Fitting a nanobody to an acidic site on a DUF3791 protein

A surface that mixes carboxylates with hydrophobic side chains poses a chemical problem: a binder must cover the greasy parts without stranding charges away from water. The target here, a DUF3791 domain-containing protein from an unclassified Fibrobacter, presented such a site. All structures and binding effects below were inferred by computation, not observed.

Target: MCTAKELEFSVFVIHKLASAWGKTPAEVYAVLNDTKILDDYLIPCYDTLHTMGSEAVTAELTDFARERGVAV

Starting nanobody: QVQLQESGGGLVQAGGSLRLSCAKSGRDIIIRTMGWFRQAPGKEREFVAAISGSEGRTNYADSVKGRFTILRDKGMNTAYLQMNSLEPEDTAVYYCAAAPVRTRDESLYKFWGQGTQVTVSS

The two are predicted to dock like this:
Amino acid sequence: MCTAKELEFSVFVIHKLASAWGKTPAEVYAVLNDTKILDDYLIPCYDTLHTMGSEAVTAELTDFARERGVAV
Amino acid sequence: QVQLQESGGGLVQAGGSLRLSCAKSGRDIIIRTMGWFRQAPGKEREFVAAISGSEGRTNYADSVKGRFTILRDKGMNTAYLQMNSLEPEDTAVYYCAAAPVRTRDESLYKFWGQGTQVTVSS
């Protein structure tokens, strides 16, 4: 159950990560979906994550992806 | 939602040790950080320690560094605060808290326990 604000934020973050990781937005989505970071972290923690600067969010998500085995 | 319950508080003499526990239950949202805050009478609540991520990265307030150790079990459902060399100024209500990111910033901790009293007598 994803709100419009959660969806908009997720799309924003996906594009920021695409730039940071040198990947397409579709490739980033696949990573976040396959690792469950999208469903179990990004969406449920919207209230906290959206208050952070985009650079801080990007760094946190990159760290998390690496912890889950992603080469980024 | 996520629920946190502290235990292990009590009365201890200066120079003594105490271990606090914080059990996480409820909704299975990923919480990357568990931490401890404390509030002494007449003072603002202050950060004590946090443990973050799968690697267990730790962060400590300067006033407790070298005396307190934060630990977490492998299930990531329980955090501990080992407090050694306790001093009367460590007397406070200790709160367990959880945040989705590594931080000392109290405002980013979304989930809080009710607190447990630690009293250090001289």

Numbering runs sequentially along each chain, not by an antibody scheme. Initially, the binder's CDR1 lay against the target's D40, Y41, P44, E60, F64 and E67, CDR2 reached D63, and CDR3 met Y41, C45, T48, M52 and E60. Each trial mutated the best design so far and was compared with it.

Trial 1, P100W+L108N in CDR3, was predicted to bind more loosely. The binder's P100 had made a backbone hydrogen bond to the target's Y41 and nestled against C45 and T48, while its L108 also met T48. No reliable pose emerged, so neither mutation could be blamed individually, and the starting design was kept.

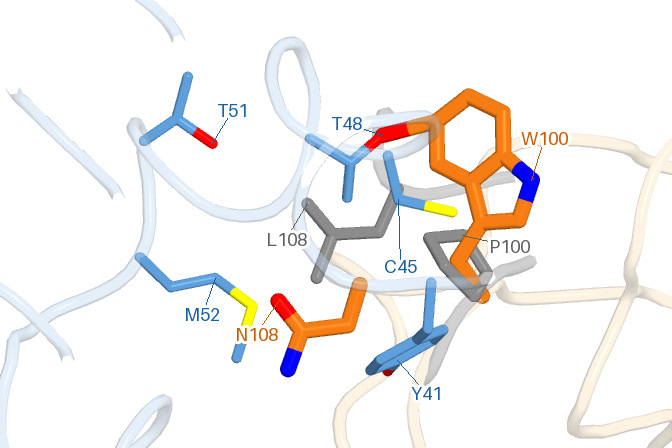
P100W+L108N near the target's Y41, C45 and T48, with old side chains gray, new ones orange and target residues blue. In every panel, a dashed line is a polar contact in that particular model; the discussion ignores those that don't recur across predictions.

In trial 2, the I31L+S52K variant was expected to bind more tightly, and it was carried forward. Neither position, in CDR1 and CDR2 respectively, held a steady target contact before or after. Elsewhere, the binder's R102 gained a backbone hydrogen bond to the target's E60 and a salt bridge with D63, while contacts with Y41 and T48 were lost. The benefit may have been indirect.

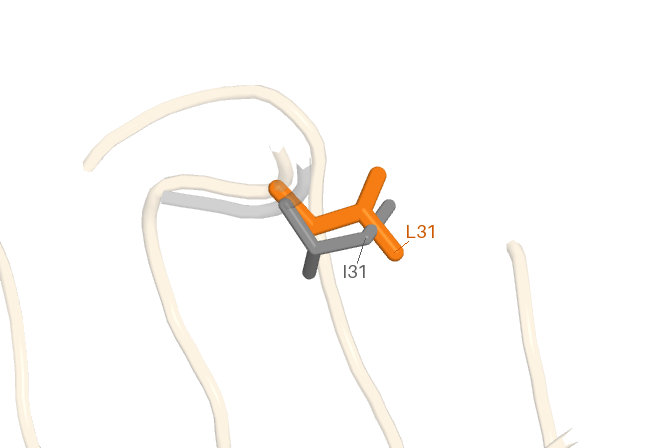
I31L, with no target residue close enough to draw.

Trial 3 checked I29W in silico, and it looked like a downgrade. This CDR1 side chain moved from the target's P44 to C45, and the binder's I30 lost its backbone hydrogen bond with D40. The bulky indole probably displaced the loop, at a cost that new contacts with the target's Y41 and D63 did not repay.

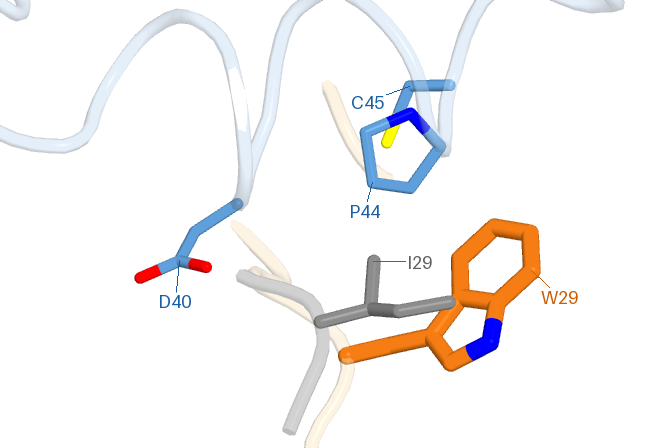
I29W beside the target's D40, P44 and C45.

With R32F in place for trial 4, the modelled binder held the target more loosely. The CDR1 arginine had rested against the target's Y41 and F64 and formed salt bridges with E60 and E67. Phenylalanine, unable to pair with acids, met C45 instead. The pose shifted, and the binder's I29 and I30 lost their hold on the target's P44 and D40.

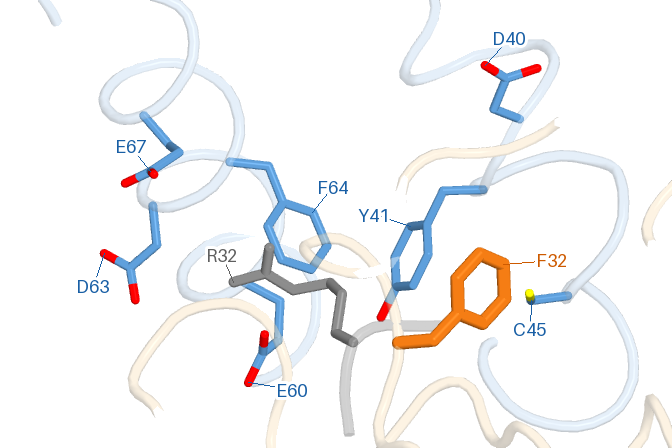
R32F with the target's Y41, C45, E60, F64 and E67.

In trial 5, L108D rendered the binder neither more nor less potent in the prediction, and was not kept. By now the leucine only grazed the target's T48, and aspartate found no steady partner. The binder's R102 lost its salt bridge with the target's D63, at no evident cost.

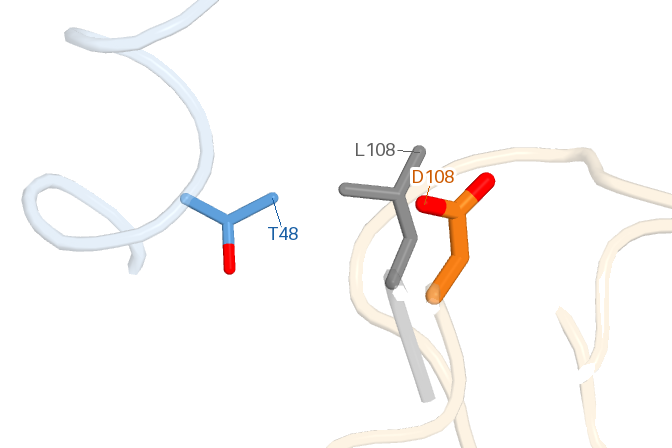
L108D near the target's T48.

It seemed from trial 6 that D28R left predicted affinity higher, and it was retained. The CDR1 aspartate had hovered at the edge of the target's D40, acid beside acid. Arginine settled against that residue, and the binder's I29 gained contact with the target's C45. Complementary charge was the likely reason.

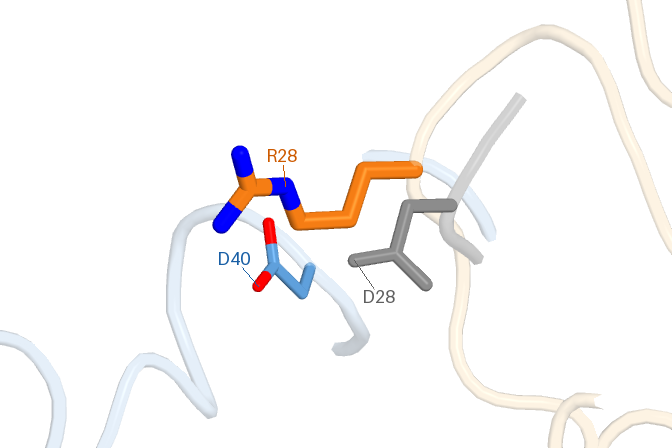
D28R beside the target's D40.

For trial 7, I30H+V101Y, the forecast was much looser binding. The binder's H30 kept the backbone bond to the target's D40 but traded Y41 for a hydrogen bond to R68. In CDR3, Y101 added the target's T48 to valine's contacts with M52 and E60. The binder's K52 gained salt bridges, but its I29 lost the target's C45 and its S54 lost a hydrogen bond to E67. Either ring may have crowded the interface.

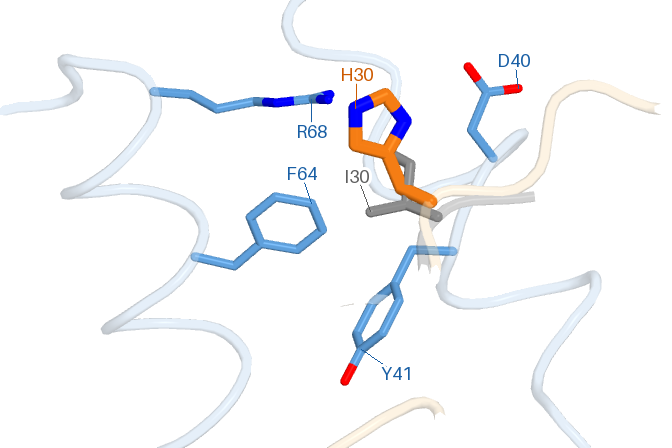
I30H among the target's D40, Y41, F64 and R68.

The E55R variant of trial 8 was expected to bind more tightly, and became the best design so far. The CDR2 glutamate had sat close to the target's E67, a like charge. Arginine made no steady contact, so the gain probably came from relieving repulsion.

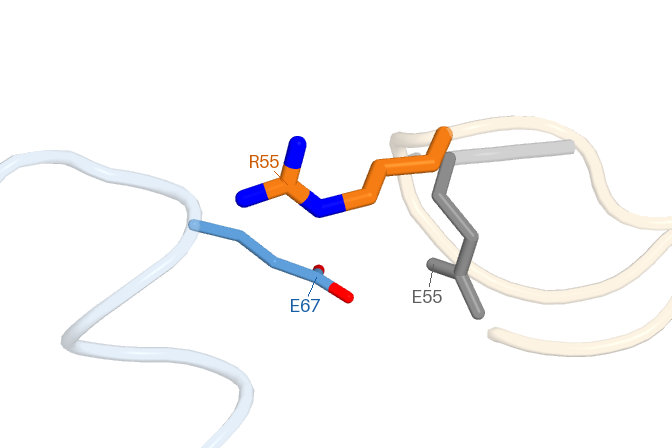
E55R near the target's E67.

Checked in silico in trial 9, R28D looked like a severe downgrade. The binder's arginine had by now formed a salt bridge with the target's D40. Restoring aspartate put like charges together again and cost the binder's I29 its contact with the target's C45, supporting the reading of trial 6.

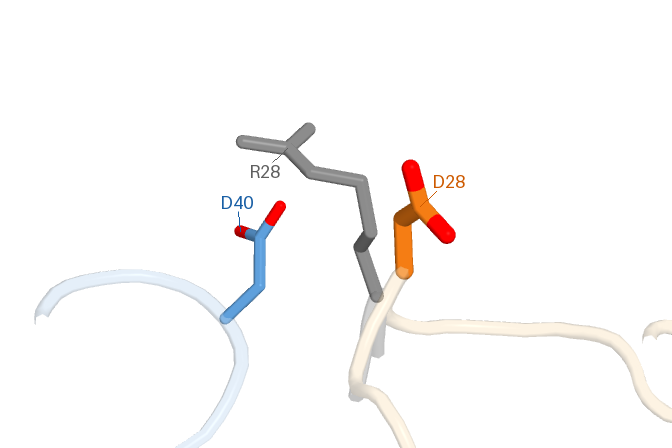
R28D beside the target's D40.

Once R28D+S107E was introduced in trial 10, predicted binding was looser. The salt bridge to the target's D40 and the contact with C45 again disappeared, while position 107 in CDR3 had no steady partner as either residue. The contacts did not clearly explain why the loss was smaller than with R28D alone.

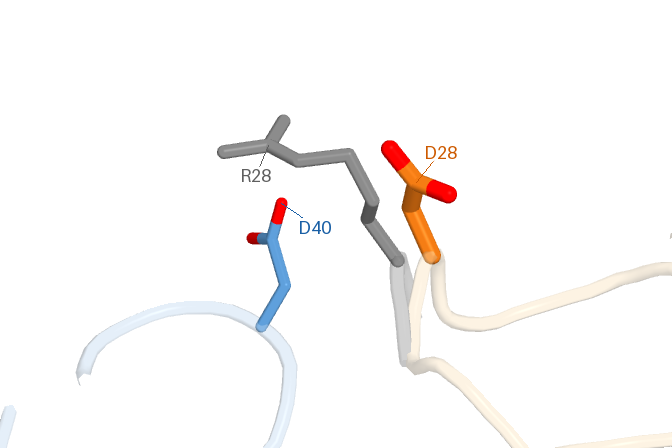
R28D next to the target's D40.

In trial 11, S107E alone rendered the modelled binder about as potent as before, and was left out. Neither serine nor glutamate engaged the target, which pointed to R28D as the cause of the preceding loss.

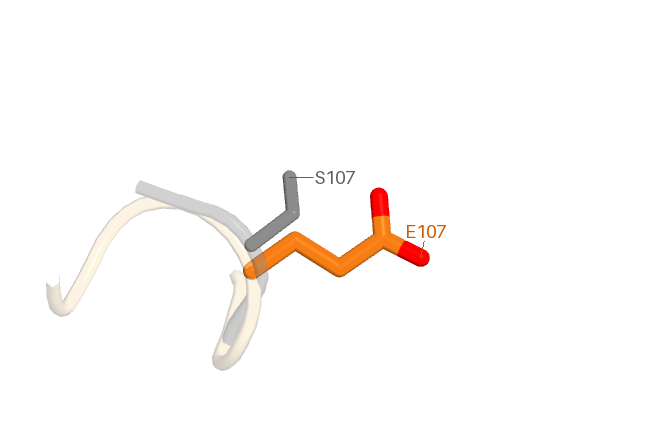
S107E, with no target residue within drawing range.

Trial 12 suggested that I30T+R102K left predicted affinity higher, and both mutations were kept. The binder's T30 preserved the backbone bond with the target's D40 and the contact with F64, though it no longer leaned on D40. K102 kept the backbone bond to the target's E60, but its salt bridges moved from E60 and D63 to D63 and E67. The binder's R32 also gained a hydrogen bond to the target's E60 backbone and a salt bridge with D63. Better-arranged charges may explain the gain, but neither mutation was tested alone.

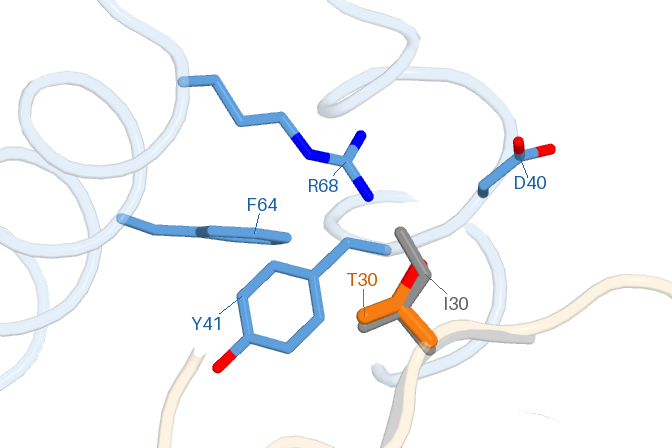
I30T among the target's D40, Y41, F64 and R68.

As for T30I+S54L in trial 13, computed binding matched the best design so far, which stayed in place. Isoleucine again leaned on the target's D40. In CDR2, leucine lost serine's side-chain hydrogen bond to the target's E67 but kept the backbone one. The changes were either minor or offsetting.

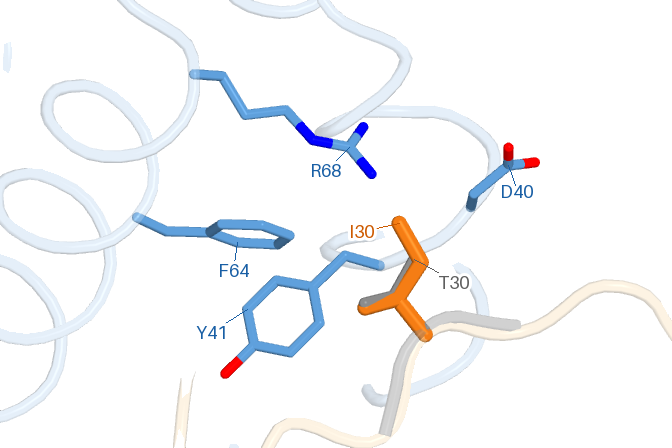
T30I with the target's D40, Y41, F64 and R68.

The P100Y+K102R variant of trial 14 was expected to bind far less tightly. No dependable pose showed what became of the proline's contacts with the target's Y41, C45 and T48, or the lysine's salt bridges with D63 and E67. Since earlier designs had accommodated R102, tyrosine was the likelier cause.

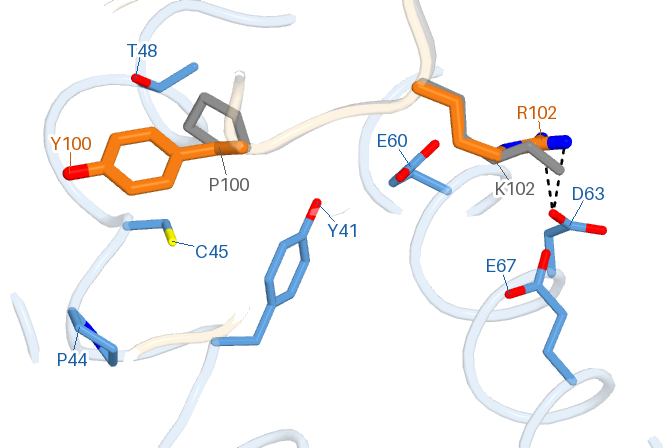
P100Y+K102R with the target's Y41, C45, T48, E60, D63 and E67.

Trial 15 checked R27L in silico, and it looked like a wash, so arginine stayed. That CDR1 residue had lain against the target's P44, whereas leucine made no steady contact. The contact apparently contributed little.

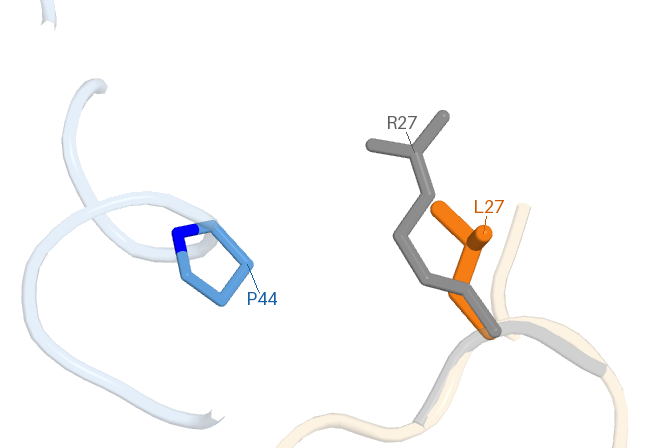
R27L near the target's P44.

With R32E installed in trial 16, the binder was predicted to bind far more loosely, and no trustworthy pose was found. Arginine had bridged the target's E60, D63 and E67 while resting on Y41 and F64. Glutamate would presumably be repelled by that acidic cluster, consistent with a larger loss than neutral phenylalanine had caused.

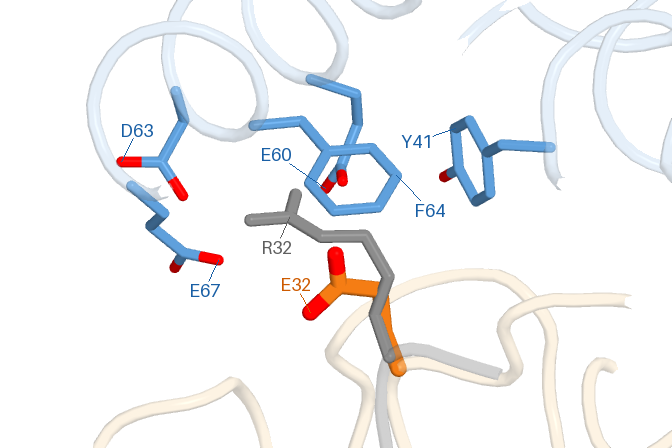
R32E with the target's Y41, E60, D63, F64 and E67.

In trial 17, S54A+P100F rendered the binder much less potent in the model. A54, like leucine earlier, kept only the backbone hydrogen bond to the target's E67. F100 still bonded to the target's Y41 but slid from T48 toward P44, while the binder's I29 and V101 lost the target's C45 and M52, respectively. Every variant with an aromatic at 100 had fared worse, suggesting a need for proline's compact rigidity, although each carried another mutation.

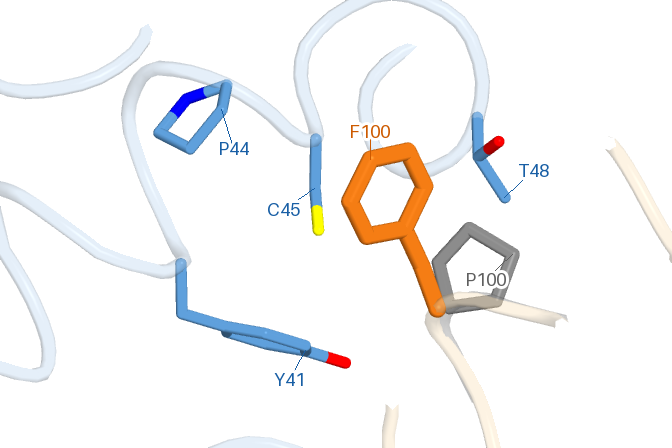
P100F among the target's Y41, P44, C45 and T48.

It appeared from trial 18 that T30P+R55K left predicted affinity lower. Proline, which has no amide hydrogen, met the target's Y41 and F64 but lost the backbone bond with D40. The binder's R55 had only brushed the target's E67, and lysine found no steady partner. Its R28 also drew back from the target's D40, and its S54 lost a hydrogen bond to E67. Proline was the more plausible cause, though it was not isolated.

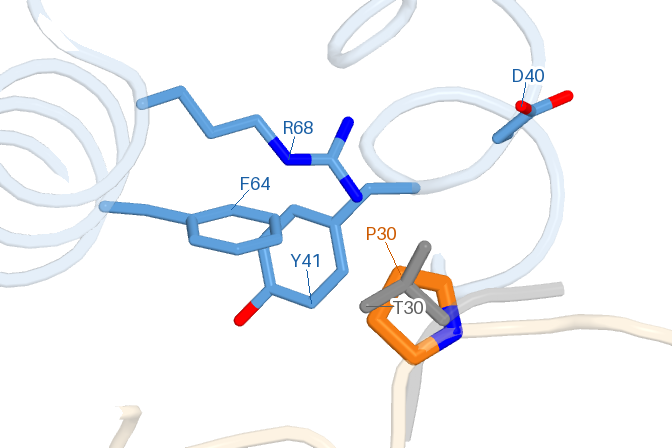
T30P beside the target's D40, Y41, F64 and R68.

The best design overall came from trial 12 and carried D28R+I30T+I31L+S52K+E55R+R102K. It was predicted to bind far better than the start, with a confidently modelled interface.

Final nanobody: QVQLQESGGGLVQAGGSLRLSCAKSGRRITLRTMGWFRQAPGKEREFVAAIKGSRGRTNYADSVKGRFTILRDKGMNTAYLQMNSLEPEDTAVYYCAAAPVKTRDESLYKFWGQGTQVTVSS

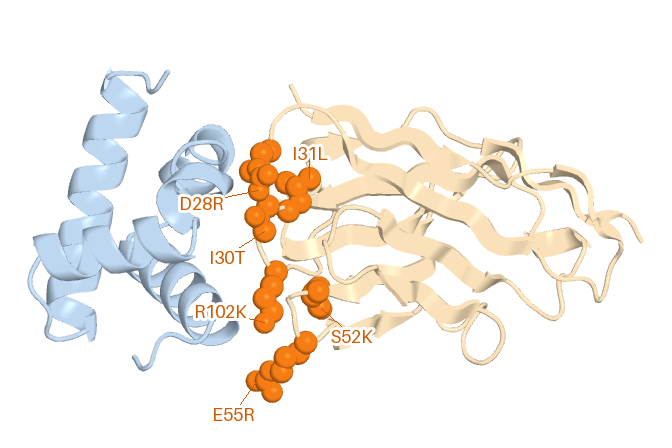
The final complex, with the target pale blue, the binder pale orange and side chains that differ from the start as orange spheres.

For this target, the predictions favored positive charge facing the acids: arginine at binder position 32 and lysine or arginine at 102 for the target's E60, D63 and E67, and arginine at 28 for D40. The hydrophobic surface suited modest side chains, with the binder's I29 against the target's P44 and C45, P100 against C45 and T48, and V101 against M52. Threonine or isoleucine at binder position 30 covered the target's F64 while preserving the backbone bond with D40, and the backbone at 54 held E67. Binder positions 27, 107 and 108 tolerated the single mutations tried. The predictions argued against acids at 28, 32 or 55 and aromatics at 29 or 32 and, less certainly because they came in pairs, against aromatics at 100 or 101 and histidine or proline at 30.